The target was a DUF5615 domain-containing protein from an Alphaproteobacteria bacterium. Its binding site comprised a strand near the C-terminus, together with neighbouring strands, loops and helices.

Target sequence: MSARDMASGLLFDECVDLTLAVPAFSPHAQIVLVRDILPGANDHVVLADARSRGFILVTEDAGFGRLLFHLKAPSPKGIILIALDPLPRHERLKRLMVIAAQALTHAQGAFVTIGPKTVRTRKL

Starting minibinder, 66 residues: QPPNPNGIIIVTAELKTDENGQKYIERIATFPDGTVKTRREPATEESYNDYMDMPLMSDEEVLAII

A model of the two together, with the target as the first chain:
Amino acid sequence: MSARDMASGLLFDECVDLTLAVPAFSPHAQIVLVRDILPGANDHVVLADARSRGFILVTEDAGFGRLLFHLKAPSPKGIILIALDPLPRHERLKRLMVIAAQALTHAQGAFVTIGPKTVRTRKL
Amino acid sequence: QPPNPNGIIIVTAELKTDENGQKYIERIATFPDGTVKTRREPATEESYNDYMDMPLMSDEEVLAII
């Protein structure tokens, strides 16, 4: 199976601000929304769905870190945590537009956090 | 390391094992000017997971440890 046939999609958790994240990520990957396929699902169900699809989970909920690292939940292909709350909205969009492609590259096999001044990667 | 036009510091962390079987965390920080800093500290698989390194820290906390 070629790399193209295994190309990543993104699963967006319900907490994600779509007006910022969809424009930033949609040029680079297929997006599936939890609100469309699993409305109201808890974090364990969301993780399991991302894993079953071979997708990278995109979230603004740091609690996924506890699930993966402390509770040892099986991981999806990767996770991107958007942690841009300290920035005003237009700065958040600007940051995401600039970094989205790079963050997706880093997120394969990793937990990536997009912060106001740093992009942090921890291998899963 | 590629240039980072918006002043973003890229930090990676990985649990590694040395020649003697000793586990350690390796952190690599790449700064906007291309400067790279590497830090290593002894670790276990447990402490690496419990530390919840960088994914859950603030920018300020991350910058304090690199």

All structures and binding outcomes described here were predicted computationally, not measured. In the starting complex, the binder's first strand paired with target K117, V119 and T121, while its two helices lay against target R120, R122 and nearby residues. Each mutant was made from, and compared with, the incumbent, the best design up to that point. Edits always refer to the binder.

## Mutant 1

G7A altered a loop glycine that grazed target K117. D59E lengthened a second-helix aspartate that hydrogen-bonded to target K117 and T118 and formed a salt bridge with R120. Predicted affinity fell sharply, and no reliable binding pose emerged. Since glutamate kept the charge, side-chain length may have mattered, although losing the flexible glycine could also have been responsible.

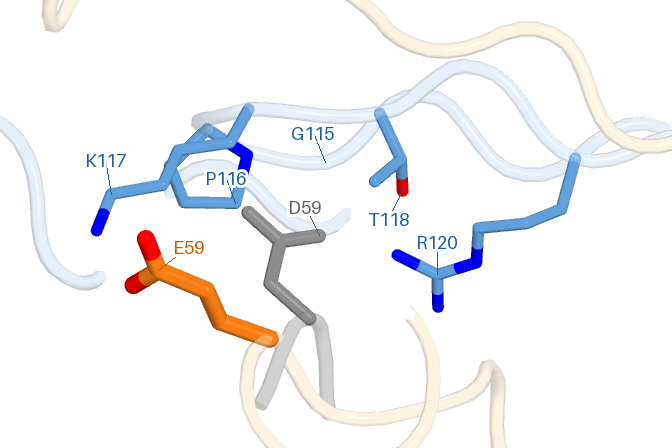
D59E laid onto the incumbent's pose, with the old side chain gray, the new one orange and target residues, including K117, T118 and R120, blue. These views use one predicted model apiece and draw its polar contacts as dashes; the text counts only contacts that most of the models share.

## Mutant 2

N6L changed a loop residue touching target V98, V11L a strand residue paired with target V119 and T121, and V62Q a second-helix residue against target R120. Predicted affinity was essentially unchanged, and the incumbent stayed. L11 kept its backbone bonds and added packing on target T118 and R120, while L6 also reached target K94 and R95. Contacts lost elsewhere may have offset these gains.

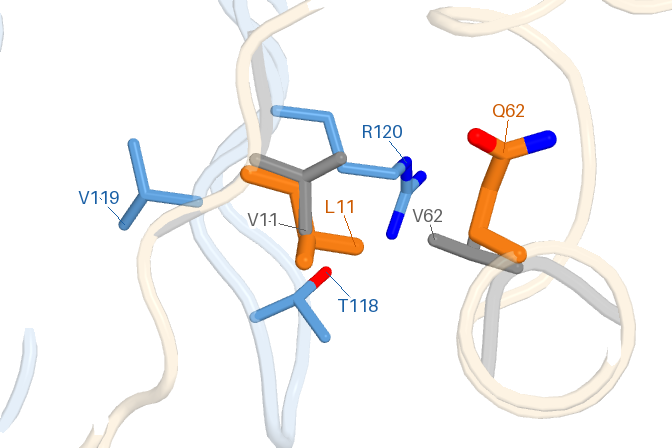
V11L and V62Q beside target T118, V119 and R120.

## Mutant 3

Y48M removed a first-helix tyrosine hydrogen-bonded to target R122, M57F changed a loop residue whose backbone bonded to target R120, and D59Q neutralised that arginine's salt-bridge partner. The predicted effect was negative. Neither M48 nor F57 held a lasting contact, and Q59 only brushed the target, suggesting that the polar network around both arginines had weakened.

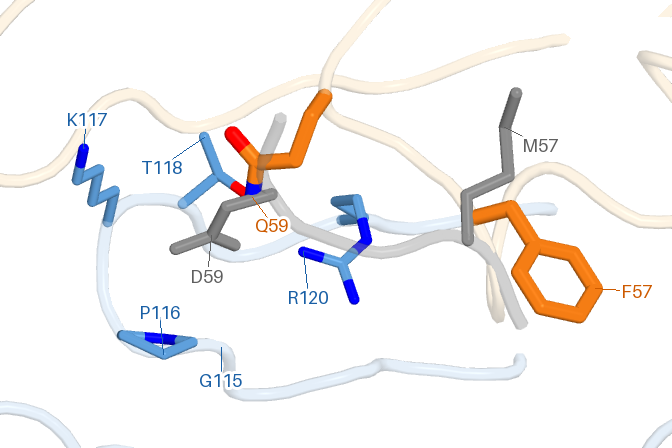
D59Q and M57F near target K117, T118 and R120.

## Mutant 4

Y48W enlarged the ring against target R122, and D59Y put a ring in place of the aspartate bonded to target K117, T118 and R120. Predicted affinity fell. The complex could not be modelled with confidence, so crowding and loss of charge remained only possible explanations.

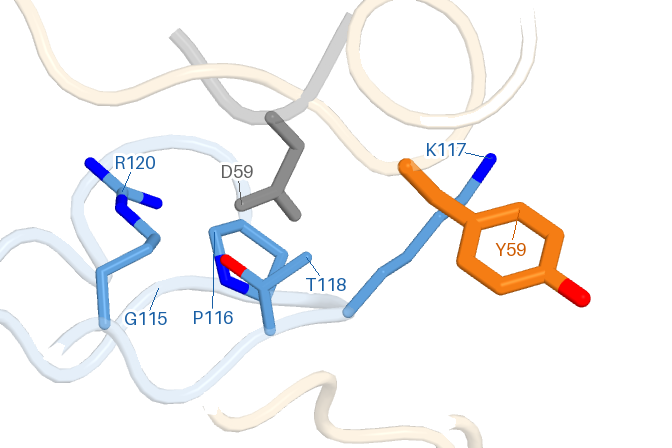
D59Y laid onto the incumbent's pose beside target K117, T118 and R120.

## Mutant 5

I10M and V11Y altered the strand running along target V119, while D59V made the partner of target R120 hydrophobic. The predicted effect was strongly negative, with no dependable pose. Valine could not reproduce the aspartate's polar bonds, a plausible cost that was inseparable from the strand edits.

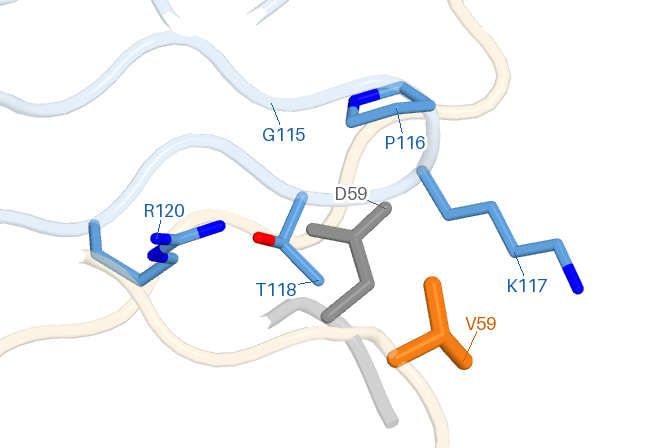
D59V superimposed on the incumbent's pose near target K117, T118 and R120.

## Mutant 6

I9D and V11E made acids of two residues paired with the target backbone, and N49W replaced a first-helix contact with target F69 and R122. A fall in predicted affinity followed. E11 stayed paired and W49 lay against target H70, but D9 lost its backbone bonds to target K117 and V119. That end of the strand had probably loosened.

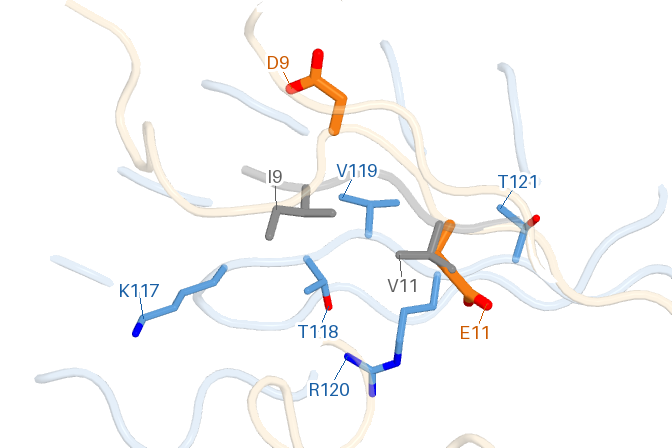
V11E and I9D along target K117 to T121.

## Mutant 7

I8F enlarged a loop residue resting on target R95, I99, T118 and V119, and A13Q changed a strand residue paired with target T121. Predicted affinity rose, and this mutant became the incumbent. F8 reached target I114, whereas Q13 lost the backbone pairing. A better fit of the ring against this largely nonpolar patch seemed the likelier cause, though neither edit was tested alone.

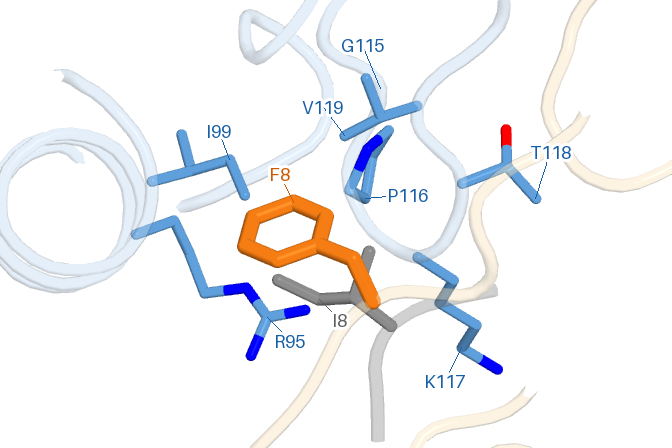
I8F among target R95, I99 and V119.

## Mutant 8

Q13G removed a side chain lightly touching target T121 and R122, Y51F took the hydroxyl from a first-helix ring against target R122, and D59R reversed the charge facing target R120. Predicted affinity fell steeply, and the binder could not be placed reliably. Repulsion between the arginines and a more flexible strand were both plausible causes.

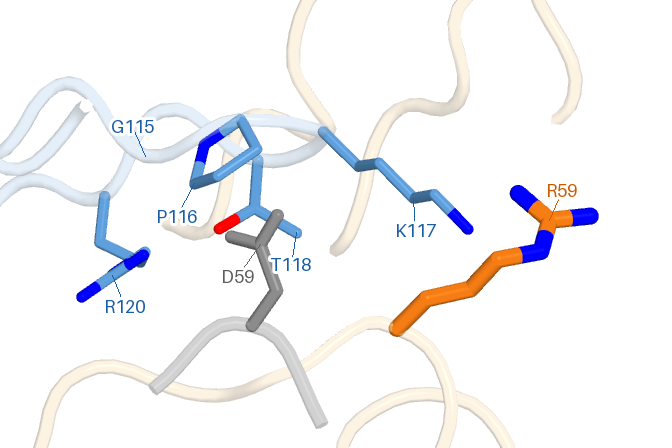
D59R laid onto the incumbent's pose near target K117, T118 and R120.

## Mutant 9

Q13A restored the alanine beside target T121. In the first helix, D53N changed a residue that skimmed target H70, and P55D replaced a proline against target F69, F111 and R122. The predicted effect was strongly positive, and all three edits were carried forward. A13 paired with target T121 again, N53 hydrogen-bonded to target H70, and D55 formed a salt bridge with target R122. Each may have contributed, with the helix now better matched to its polar neighbours.

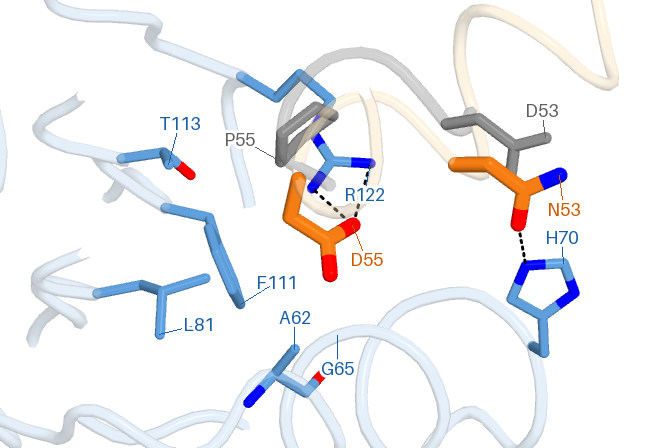
P55D and D53N with target H70, F111 and R122.

## Mutant 10

E14L and D59N removed the acids paired with target K123 and R120, respectively, and V62F enlarged another contact with R120. There was a large fall in predicted affinity. L14 and N59 retained only glancing contacts, and F62 shifted to target T118. The loss of both salt bridges was the likely reason.

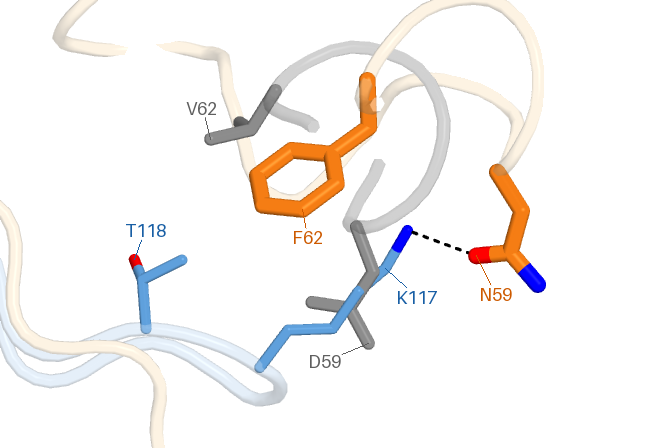
D59N and V62F near target K117 and T118, with the incumbent laid onto the mutant's pose.

## Mutant 11

G7D changed the glycine near target R95 and K117, F8I removed the ring against target I99 and V119, and V62D put an acid at the contact with target R120. Predicted affinity fell. I8 kept most of the ring's partners, and D62 touched target R120 without forming a salt bridge. These modest changes did not clearly explain the result.

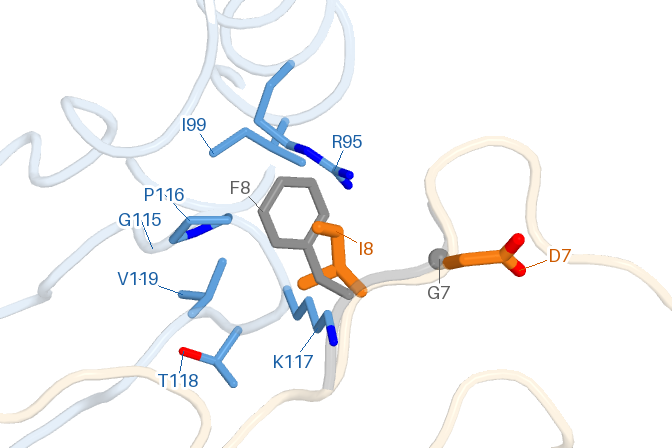
F8I and G7D near target R95, I99, K117 and V119.

## Mutant 12

I10F enlarged a strand residue on target V119, D55Y replaced the acid paired with target R122, and S58Q changed a loop residue just touching target R120. The predicted effect was negative. F10 reached target I99 and H106, and Y55 lay against target G65, F69 and F111, but the extra packing apparently did not repay the lost salt bridge.

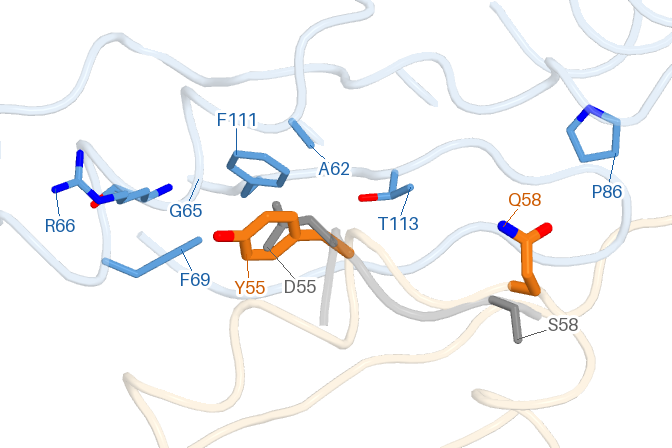
D55Y and S58Q, shown with target G65, F69 and F111.

## Mutant 13

I9Y and M57R changed residues that bonded through their backbones, the former to target K117 and V119 and the latter to target R120. Predicted affinity fell. Those bonds survived and Y9 added packing on target T118, although binder I10 lost its contact with target V119. The contacts gave no firm explanation, but added positive charge may have suited this basic site poorly.

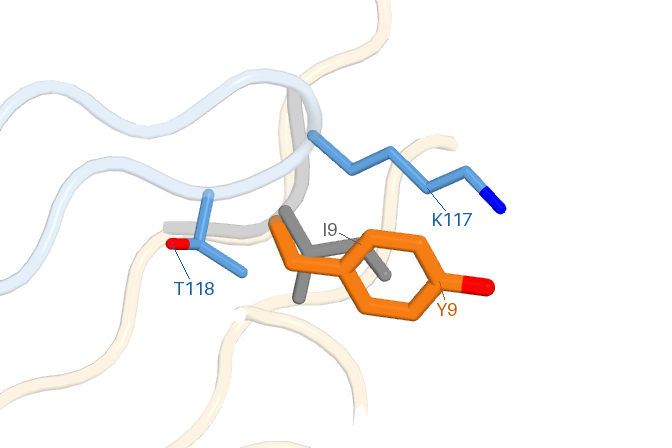
I9Y beside target K117 and T118.

## Mutant 14

I9T altered the strand residue paired with target K117 and V119, while N53D and D55P reverted the partners of target H70 and R122. This combination lowered predicted affinity greatly. T9 stayed paired, but D53 made no stable contact and P55 could form no salt bridge. The result suggested that N53, D55 or both mattered, though a cost from threonine was not excluded.

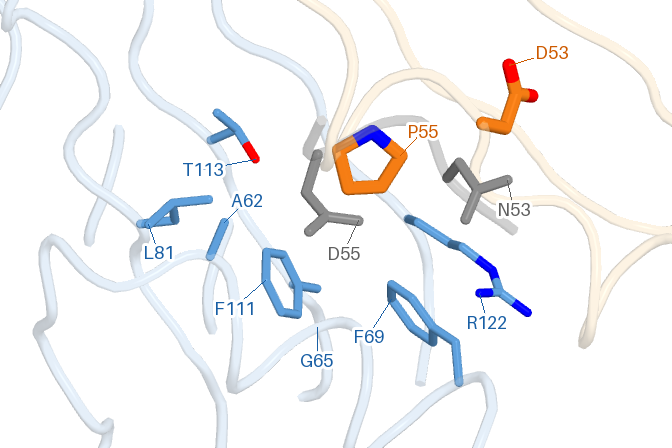
D55P and N53D, shown with target F69, F111, T113 and R122.

## Mutant 15

F8L replaced the ring on target R95, I99, T118 and V119, and D55Q neutralised the acid facing target R122. The predicted effect was strongly negative. L8 touched only target R95 and K117, while Q55 gained hydrogen bonds to target F111, T113 and R120. These bonds seemingly could not make up for the lost charge, the lost nonpolar packing or both.

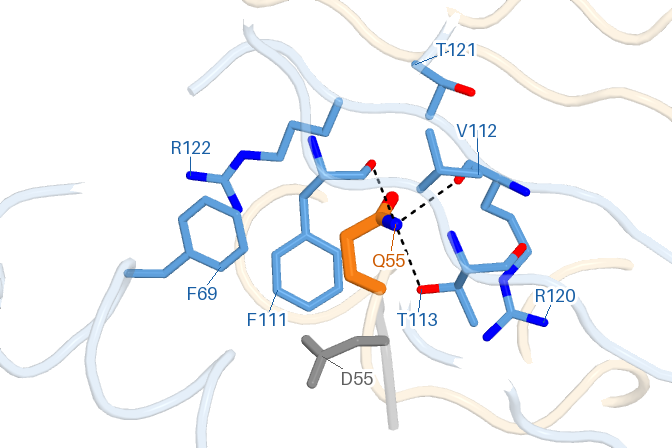
D55Q among target F111, T113, R120 and R122.

## Mutant 16

F8I again removed the ring beside target I99, N53P replaced the partner of target H70, and D55F replaced that of target R122. Predicted affinity fell sharply. I8 kept the ring's neighbours, but P53 lost its hydrogen bond and F55 offered packing in place of the salt bridge. These polar losses probably contributed, and proline may also have distorted the helix.

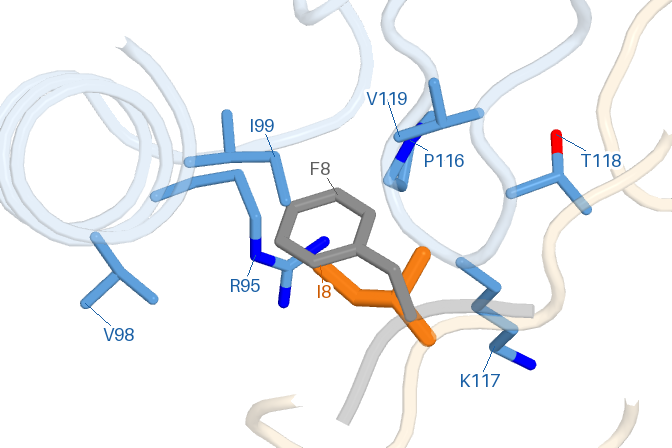
F8I against target R95, I99, T118 and V119.

## The final design and the target's preferences

The best design was mutant 9, which differed from the start by I8F, D53N and P55D. Its predicted affinity was far higher, and its interface was modelled with confidence.

Final sequence: QPPNPNGFIIVTAELKTDENGQKYIERIATFPDGTVKTRREPATEESYNDYMNMDLMSDEEVLAII

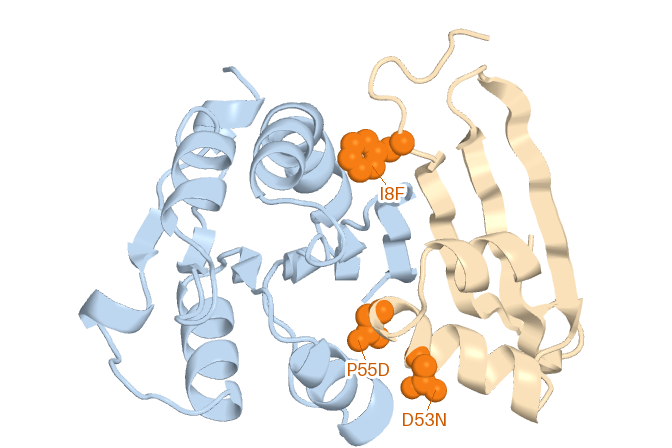
The final complex, with the target pale blue, the binder pale orange and the side chains introduced by I8F, D53N and P55D as orange spheres.

The predictions favoured a binder whose strand paired through I9, V11 and A13 with target K117, V119 and T121. Aliphatic side chains suited this strand, while phenylalanine at position 8 covered target R95, I99 and V119. Binder M52, M54, V62 and L63 supplied further packing, and a neutral amide at position 53 hydrogen-bonded to target H70.

They also favoured acids placed precisely against the target's basic residues: binder D59 with R120, D55 with R122 and E14 with K123. Every mutant that replaced D59 or removed D55 had lower predicted affinity, although each carried other edits too. The designs to avoid were those that neutralised, reversed or lengthened these acids, put aromatic rings at positions 9 to 11, or added acids that found no salt-bridge partner.